Antibody variants against a Bradyrhizobium ABM domain

The binder covers a surface where helices meet neighboring strands, mixing charged side chains with aromatic and aliphatic ones. This surface belongs to an ABM domain-containing protein from an unclassified Bradyrhizobium, and the binder is an antibody Fv. All structures and binding outcomes here are computed, and none has been tested experimentally.

Target sequence: MFALFVELNTKPDTHQRVDDLLRAMVATADAEPGVVVYAVNRPAERPDTFLLYELYRTRGDWEAHLQLPVIADALAQFETLLASPPNVTFCESAYLTAIR

Starting design: VH: EVQLVESGAEVKKPGASVKVSCKASGYTFTDDNIHWVRQAPGQRLEWMGWINPDSGVIKYSQKFQDRVTITRDTSASTAYMELSSLRSEDTAIYYCARANFGDYDSGEYSGSDYLPYWGQGTLVTVSS VL: QSALTQPASVSGSPGQSITISCTGTSSDFGLQGLVSWFQQHPGKAPKLMLYDNSKRPSGVSSRFSGSKSGNTASLTISGLQAEDEADYYCSSLTSQLYLVFGGGTKLTVL

Predicted starting complex, target first:
């Protein structure tokens, strides 16, 4: 499977706008058959940070995800809403539990 | 050894279409994306689009999206680029190139397709 | 409108070092901020010289090195040789998965 970890650091006054975009992205991803996990986490005591875990069946499913209008629009807005570029680590998923 | 062999040079009239083929060998065709890049005489490289040969997902350049069609035939290990409504400014060398996504040896993946393998180029001449 | 900016030309003498710059937006450099560099001799397909900012493919001389600081990537060629005379392009996959090239830099070895 194709996996990535994403750290998003918002500007001090943009946290809610990024959160709203992320909620729409999760709802979009929930409808995609190629998305296995699409998790948004808020780290403790880091109010301007989101940590994402994304798991796709194939790289092609991730490529298709990025072309969806809601996703493309959110990524375009992140250029002005984030304090720095997203920190993205691409992974091969080596081991995971059964999805319940 | 990885090879990308493109179809031969073509001469076309304005308004016609051209379809360039790119036959891949020496690797599993569906493993890596194929990019199409052109270069007019004395000009810069211009990206036209890519295809994921496994899924069929395509990304087109905004400049070319109305005139370019990228396809593949997995049974023939071949990608195709068709450019329609040809103009004299479409005279160029058309390259296919195979992407790598990340570094195989380190097990790390990157978000940047880099292009270690290129076809020999196909000269398309558009003249009246 | 995603295009990377390079100087149109650079020159150097044999044995010297030169640096070619490549500037874009953070979105131009994609999700991990990575750039590739190509060498192109007349009549030839581009040859990959560097990827992931600084990594060399097998068979590329250690005279070619790269770095990136913020939104400026650099290709450095040390110990210039006559065969280094070529066009050089930077490239990146953008955050929207478009591939972009710089305008190219003609290197002249005097």
């Amino acid at each position: 499977m194709f996996a990535l970890f994403v750290e998003l650091n918002t500007k001090p006054d943009t946290h809610q706008r990024v959160d709203d975009l992320l909620r729409a992205m999760v709802a979009t991803a929930d409808a995609e058959p190629g998305v296995v996990v699409y998790a948004v986490n808020r780290p403790a005591e880091r109010p301007d940070t989101f940590l994402l875990y994304e798991l796709y069946r194939t790289r092609g499913d991730w490529e298709a995800h990025l072309q969806l209008p809601v996703i493309a629009d959110a990524l375009a807005q992140f250029e002005t809403l984030l304090a720095s570029p997203p920190n993205v680590t691409f992974c091969e998923s080596a081991y995971l539990t059964a999805i319940r | 050894e990885v090879q990308l062999v493109e179809s031969g040079a073509e001469v076309k009239k304005p308004g016609a279409s051209v379809k360039v083929s790119c036959k891949a060998s020496g690797y599993t065709f569906t493993d890596d994306n194929i990019h199409w890049v052109r270069q007019a005489p004395g000009q810069r490289l211009e990206w036209m689009g890519w295809i994921n040969p496994d899924s069929g997902v395509i990304k087109y350049s905004q400049k070319f999206q109305d005139r370019v069609t990228i396809t593949r035939d997995t049974s023939a290990s071949t990608a195709y680029m068709e450019l329609s409504s040809l103009r004299s400014e479409d005279t160029a060398i058309y390259y296919c190139a195979r992407a790598n996504f990340g570094d195989y040896d380190s097990g790390e993946y990157s978000g940047s397709d880099y292009l270690p393998y290129w076809g020999q180029g196909t000269l398309v001449t558009v003249s009246s | 409108q995603s295009a990377l900016t390079q100087p149109a030309s650079v020159s150097g003498s044999p044995g010297q070092s030169i640096t070619i710059s490549c500037t874009g937006t953070s979105s131009d450099f994609g999700l991990q901020g990575l750039v590739s560099w190509f060498q192109q001799h007349p009549g030839k397909a581009p040859k990959l010289m560097l990827y992931d900012n600084s990594k060399r493919p097998s068979g590329v001389s250690s005279r070619f090195s790269g770095s990136k600081s913020g939104n400026t990537a650099s290709l450095t060629i040390s110990g210039l040789q006559a065969e280094d005379e070529a066009d050089y392009y930077c490239s990146s996959l953008t955050s929207q998965l478009y591939l972009v090239f710089g305008g190219g830099t003609k290197l002249t070895v005097l």

Binder residues are marked VH or VL, and all others are the target's. Numbering runs sequentially along each chain rather than following an antibody scheme. Each variant is made from the best design so far and compared with it.

1. Problem: Evaluate VH Phe101 to Ile with VH Tyr109 to Arg, both in CDR-H3: better binder, worse binder, or equivalent? Solution: Predicted to be equivalent, so the starting design stays. VH Phe101 packs against Phe2, Arg59, Trp62 and Phe90, whereas isoleucine makes no lasting contact. VH Tyr109 lies on Phe90, Cys91 and Glu92; arginine instead meets Phe2 and brings positive charge near Arg59. VL Leu31 gains Phe90, but the contacts do not explain why the losses cost so little.

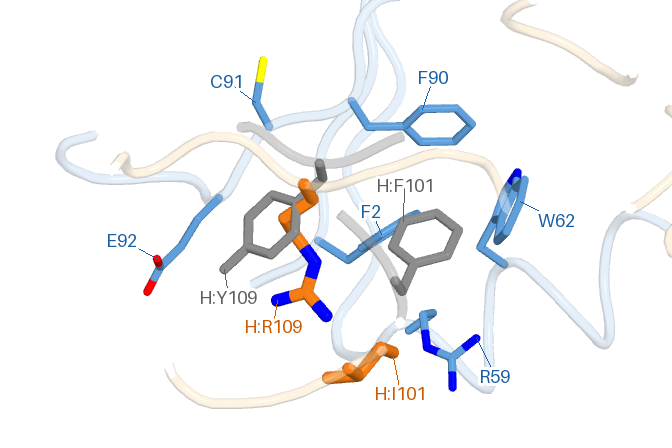
VH Tyr109 to Arg and VH Phe101 to Ile near Phe2, Arg59, Trp62 and Phe90, with old side chains gray, new ones orange and target residues blue. Throughout, dashed lines are the polar contacts of just the one model drawn; some don't hold up in repeat predictions, and the text doesn't count them.

2. Problem: Claim: a variant with VH Phe101 to Tyr, VL Gln32 to Tyr and VL Leu93 to Glu binds about as well as the best design so far. True or false? Solution: False; predicted binding is far worse, and it is discarded. No reliable bound arrangement emerges. VL Gln32, in CDR-L1, normally hydrogen-bonds to the Val88 backbone, while VL Leu93 has no stable contact. Any of the mutations could be responsible.

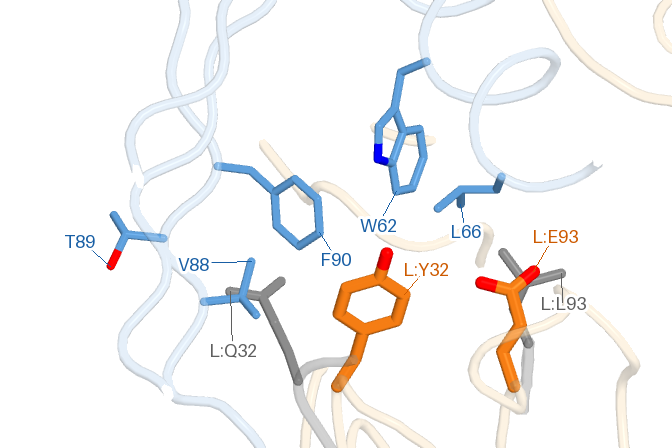
VL Gln32 to Tyr and VL Leu93 to Glu, with Trp62, Val88 and Phe90.

3. Problem: Would one anticipate weaker binding from VL Ser95 to Met with VL Leu97 to Ile, both in CDR-L3? Solution: No; better binding is predicted, and both mutations are kept. Serine only grazes Leu66 and Leu75, while the longer methionine packs against Leu75 and Pro86, plausibly suiting these nonpolar partners. VL Ile97 retains Glu63 and Leu66 and adds Gln67. VH Asn33 also gains a hydrogen bond to Arg59, and VH Val57 reaches Gly60. The credit belongs to the pair.

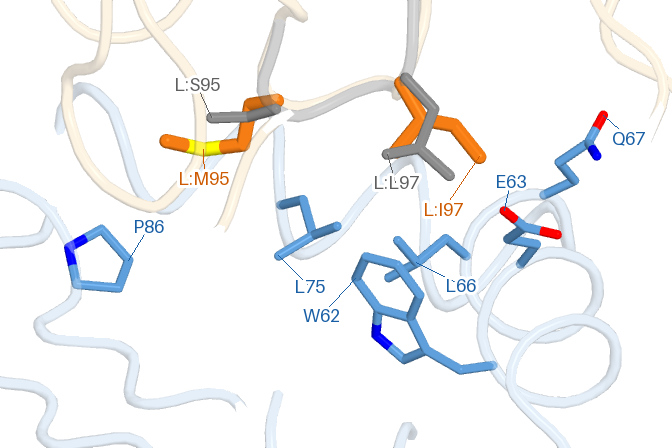
VL Leu97 to Ile and VL Ser95 to Met, with Glu63, Leu66, Gln67, Leu75 and Pro86.

4. Problem: Is VH Asn52 to Phe with VH Tyr104 to Met an improvement or a regression? Solution: A predicted regression, so neither is kept. In CDR-H2, phenylalanine rests on Arg59 and Gly60 but cannot supply asparagine's hydrogen bond to Glu63. Methionine gives up tyrosine's contact with Glu92. A new salt bridge from VH Asp32 to Arg59 apparently fails to compensate, and VH Asn33 loses its bond to that arginine.

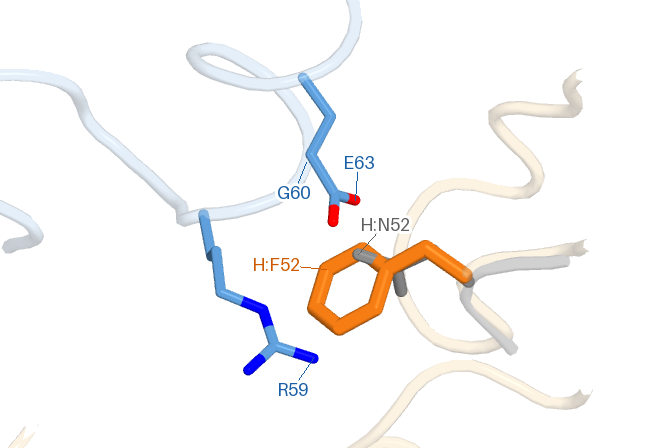
VH Asn52 to Phe beside Arg59, Gly60 and Glu63.

5. Problem: Verdict on VH Asp31 to Arg, VH Gly111 to Pro and VL Ile97 to Lys? Solution: Highly detrimental in the prediction, and all are dropped. The variant finds no convincing placement. Arginine would add positive charge where the VH Asp31 backbone bonds to Arg59, proline would constrain CDR-H3 near Phe90, and lysine would put a charge beside Leu66. Each is a possible cause.

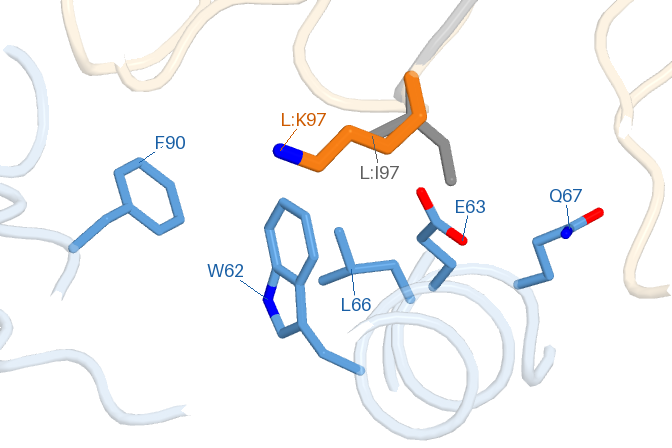
VL Ile97 to Lys, overlaid on the earlier design's pose, with Glu63, Leu66 and Gln67.

6. Problem: Do VH Asn52 to Asp, VH Val57 to Thr and VL Met95 to Ile together tend to improve or spoil binding? Solution: They are predicted to spoil it and are set aside. Aspartate replaces the hydrogen bond to Glu63 with a neighboring negative charge, which probably repels it. Threonine keeps Glu63 but loses valine's packing on Gly60 and Ala64. Isoleucine holds Leu75 without reaching Pro86.

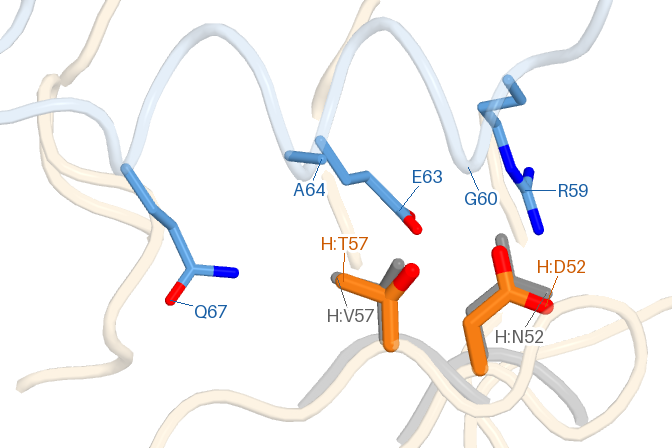
VH Val57 to Thr and VH Asn52 to Asp, with Gly60, Glu63 and Ala64.

7. Problem: Evaluate VL Gln32 to Tyr alone: better binder, worse binder, or equivalent? Solution: A worse binder by prediction, so glutamine stays. Tyrosine still packs on Phe90 but loses both the packing on Val88 and the hydrogen bond to its backbone. VL Leu31 also leaves Trp62. A flexible amide seems to suit this strand better than a bulky ring.

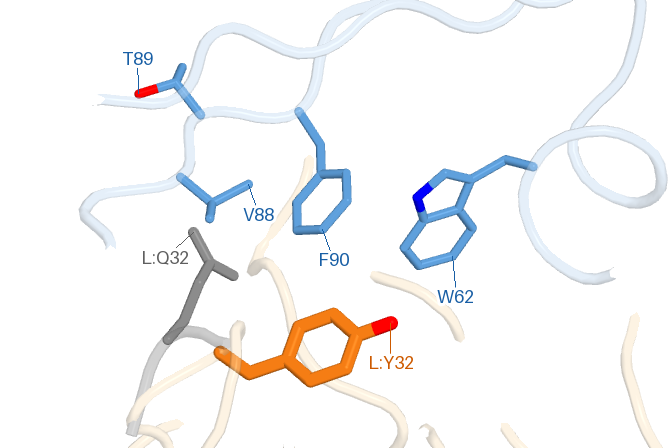
VL Gln32 to Tyr near Trp62, Val88 and Phe90.

8. Problem: Claim: VH Asp31 to Ser, VH Val57 to Leu and VL Ile97 to Phe together leave binding about the same. True or false? Solution: False; modelled binding is far worse, and none is kept. Serine loses the backbone hydrogen bond to Arg59. Leucine trades Gly60 for Gln67, and phenylalanine trades Glu63 and Gln67 for Trp62. Hydrogen bonds from VH Asn33 to Arg59 and from the VH Ile58 backbone to Gln67 vanish, although VH Asp113 gains a salt bridge to Arg59. The larger side chains may disturb the fit along this helix.

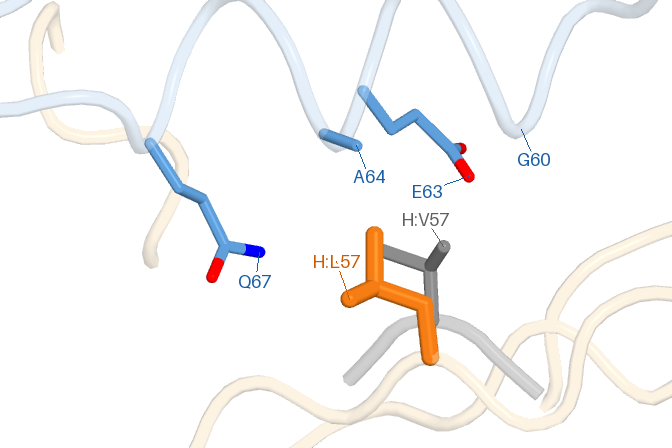
VH Val57 to Leu beside Gly60, Glu63, Ala64 and Gln67.

9. Problem: Would one anticipate weaker binding from VH Gly102 to Ser? Solution: No; comparable binding is predicted, and glycine stays. Neither residue at this CDR-H3 position touches the target consistently. VL Leu31 loses Trp62, suggesting that this contact matters little.

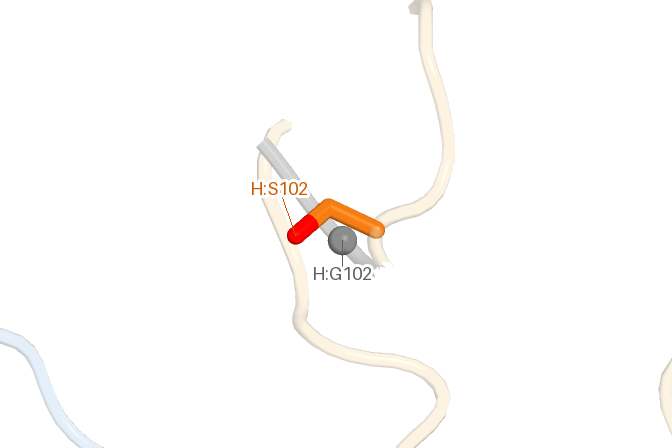
VH Gly102 to Ser, with no target residue close enough to show.

10. Problem: Are VH Asp32 to Tyr, VH Phe101 to Tyr and VH Ser112 to Phe together an improvement or a regression? Solution: A predicted improvement, and all are carried forward. VH Phe112 packs against Trp62, Val88 and Phe90, a hydrophobic patch that serine does not engage. VH Tyr101 retains only Arg59, and VH Tyr32 loses aspartate's glancing contact with it. The binder shifts: Arg59 exchanges its hydrogen bonds with VH Asp31 and VH Asn33 for one with the VH Gly111 backbone and a salt bridge with VH Asp113, which also sits near the like-charged Glu63. The new aromatic packing is a plausible contributor, though no variant isolates it.

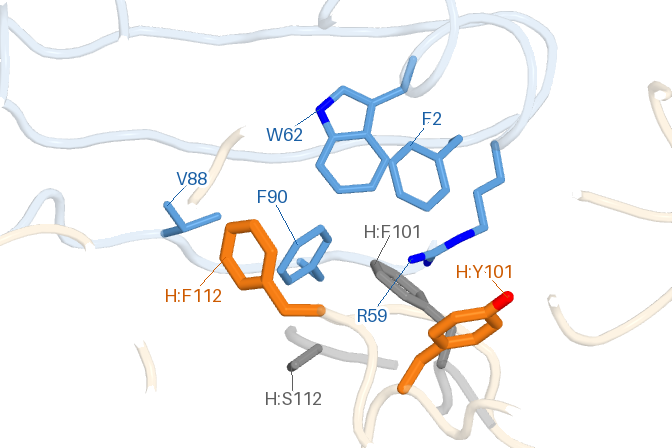
VH Phe101 to Tyr and VH Ser112 to Phe, with Arg59, Trp62, Val88 and Phe90.

11. Problem: Verdict on VH Asn33 to Thr, in CDR-H1? Solution: Predicted to be highly detrimental, so asparagine stays. This mutation alone leaves no dependable model of the complex. Asparagine hydrogen-bonds to Glu63, and the shorter, branched threonine probably cannot reproduce that geometry despite being polar.

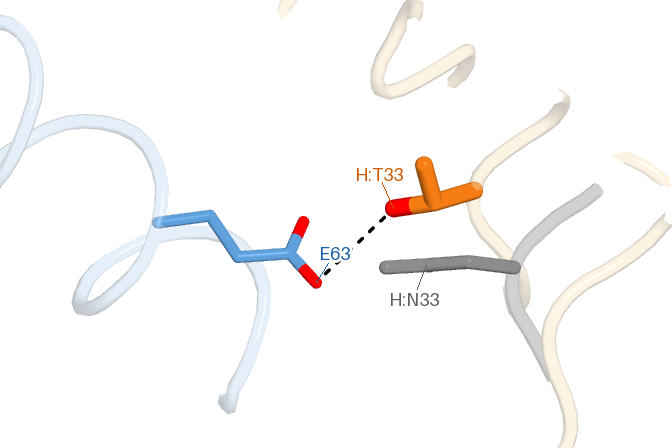
VH Asn33 to Thr beside Glu63.

12. Problem: Does VL Phe29 to Leu tend to improve or spoil binding? Solution: It is predicted to improve it and is kept. Neither side chain makes lasting target contact, so the effect is probably indirect, perhaps through reshaping CDR-L1. VL Ser26 now packs on Glu79, VL Gln32 hydrogen-bonds to it, and VL Gln96 meets Ala72, while VL Met95 releases Pro86.

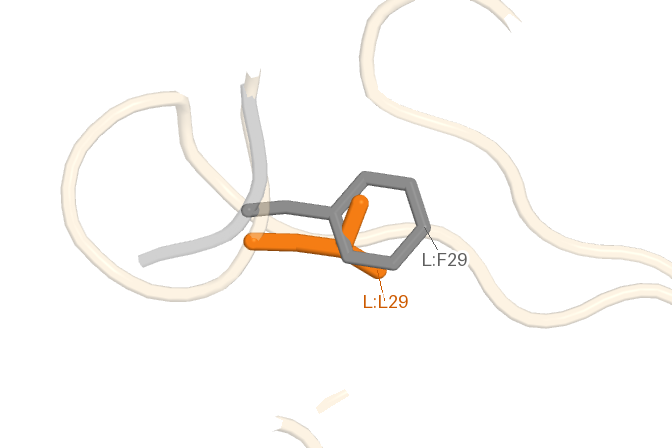
VL Phe29 to Leu, with no target residue near enough to draw.

13. Problem: Evaluate VH Asn52 to Leu: better binder, worse binder, or equivalent? Solution: Computed to be a worse binder, and not kept. Leucine is similar in size but has no hydrogen-bond donor for Glu63, and it only brushes Arg59, Gly60 and Glu63. Gln67 loses its bond to the VH Ile58 backbone while gaining bonds to VH Lys59 and the VL Gln96 backbone. Every replacement of VH Asn52 tried so far loses the Glu63 bond, suggesting that the amide matters.

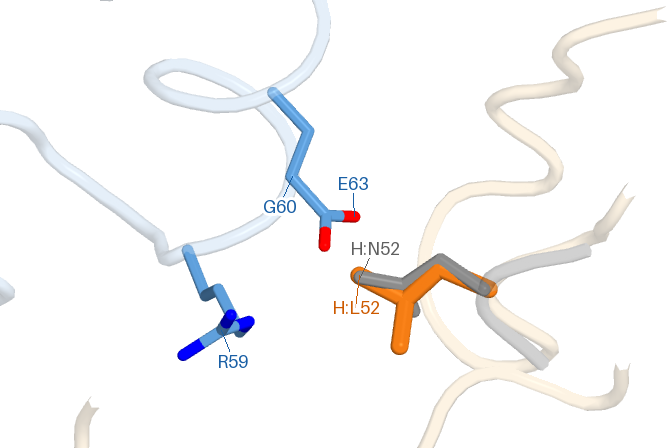
VH Asn52 to Leu beside Arg59, Gly60 and Glu63.

14. Problem: Claim: VH Asn33 to Trp, VH Tyr109 to Trp and VL Gly30 to Ser together leave binding about the same. True or false? Solution: False; predicted binding is far worse, and all are dropped. No credible complex forms. VH Tyr109 and VL Gly30 only skim Arg59 and Glu79, respectively. Replacing the Glu63 partner VH Asn33 is the likeliest cause, given variant 11.

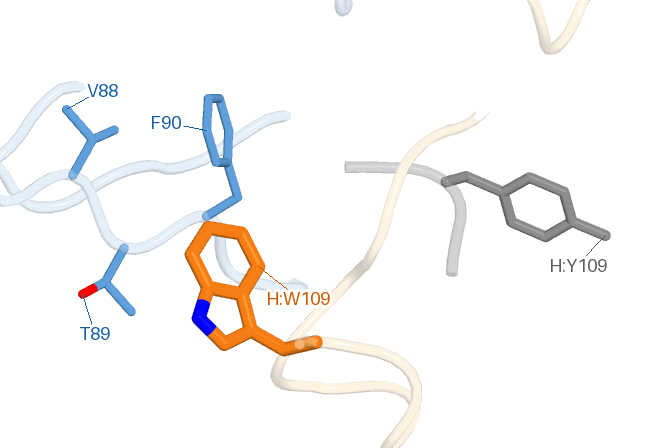
VH Tyr109 to Trp, overlaid on the earlier design's pose, with Val88, Thr89 and Phe90.

15. Problem: Would one anticipate weaker binding from VH Ile58 to Asp, VH Tyr101 to Trp and VH Asp113 to Gly? Solution: Yes; much weaker binding is predicted, and none is kept. The binder's position becomes uncertain. Glycine removes the salt bridge to Arg59, tryptophan may crowd that arginine, and aspartate alters the residue whose backbone bonds to Gln67. Their effects cannot be separated.

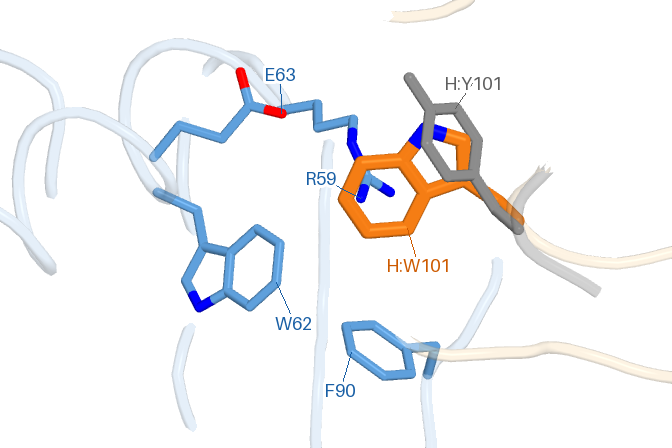
VH Tyr101 to Trp, overlaid on the earlier design's pose, with Arg59, Trp62, Glu63 and Phe90.

16. Problem: Is VH Ser55 to Glu with VH Tyr101 to Glu an improvement or a regression? Solution: A large predicted regression, so both are discarded. Where serine only grazes Gly60, VH Glu55 packs on it and hydrogen-bonds to Thr58 and the Asp61 backbone, but approaches the negative charge of Asp61. VH Glu101 keeps tyrosine's contact with Arg59 and adds a salt bridge. VL Gln32 regains Val88, while VH Phe112 loses it and VH Val57 loses Gly60. Repulsion and the cost of stripping water from carboxylates may outweigh the new bonds, though the contacts do not fully explain so large a drop.

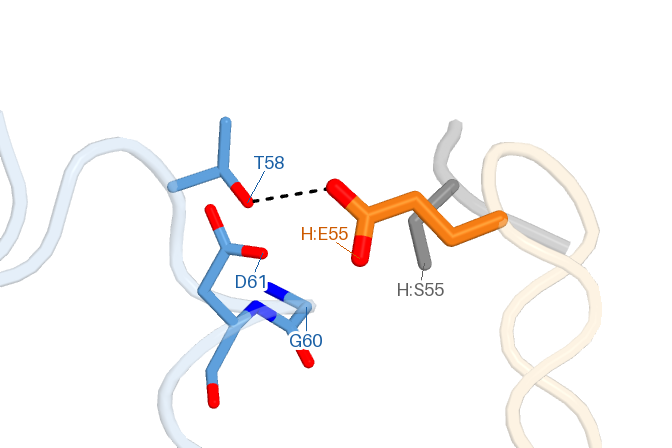
VH Ser55 to Glu beside Thr58, Gly60 and Asp61.

The best design overall is variant 12, predicted to bind far better than the start, with a confidently modelled interface. It carries VH Asp32 to Tyr, VH Phe101 to Tyr, VH Ser112 to Phe, VL Phe29 to Leu, VL Ser95 to Met and VL Leu97 to Ile.

Final design: VH: EVQLVESGAEVKKPGASVKVSCKASGYTFTDYNIHWVRQAPGQRLEWMGWINPDSGVIKYSQKFQDRVTITRDTSASTAYMELSSLRSEDTAIYYCARANYGDYDSGEYSGFDYLPYWGQGTLVTVSS VL: QSALTQPASVSGSPGQSITISCTGTSSDLGLQGLVSWFQQHPGKAPKLMLYDNSKRPSGVSSRFSGSKSGNTASLTISGLQAEDEADYYCSSLTMQIYLVFGGGTKLTVL

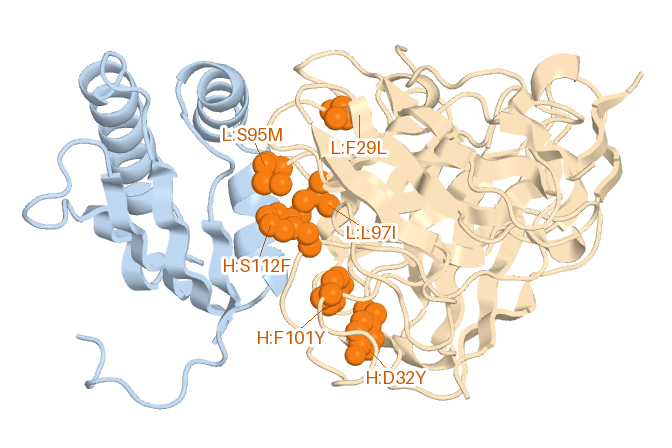
The whole final complex, with the target pale blue, the binder pale orange and side chains that differ from the start as orange spheres.

The predictions favor neutral amides around Glu63, supplied by VH Asn33 and VH Asn52, with VH Trp50 and VH Val57 packed alongside. Arg59 is served by VH Tyr101, the VH Gly111 backbone and the carboxylate of VH Asp113, and Gln67 by the VH Ile58 backbone. The hydrophobic surface appears to suit an aromatic ring at VH 112, against Trp62, Val88 and Phe90, and a branched aliphatic side chain at VL 97, against Trp62 and Leu66.

In CDR-L1, the predictions favor leucine at VL 29 and glutamine at VL 32, which ends up hydrogen-bonded to Glu79 and the Leu75 backbone, while VL Leu31 covers Leu82, Ser84 and Pro85. They argue against replacing either asparagine at Glu63. More tentatively, since these mutations come only in combinations, they also disfavor new acidic side chains near Asp61 or Glu63, and extra bulk or charge at VL 97.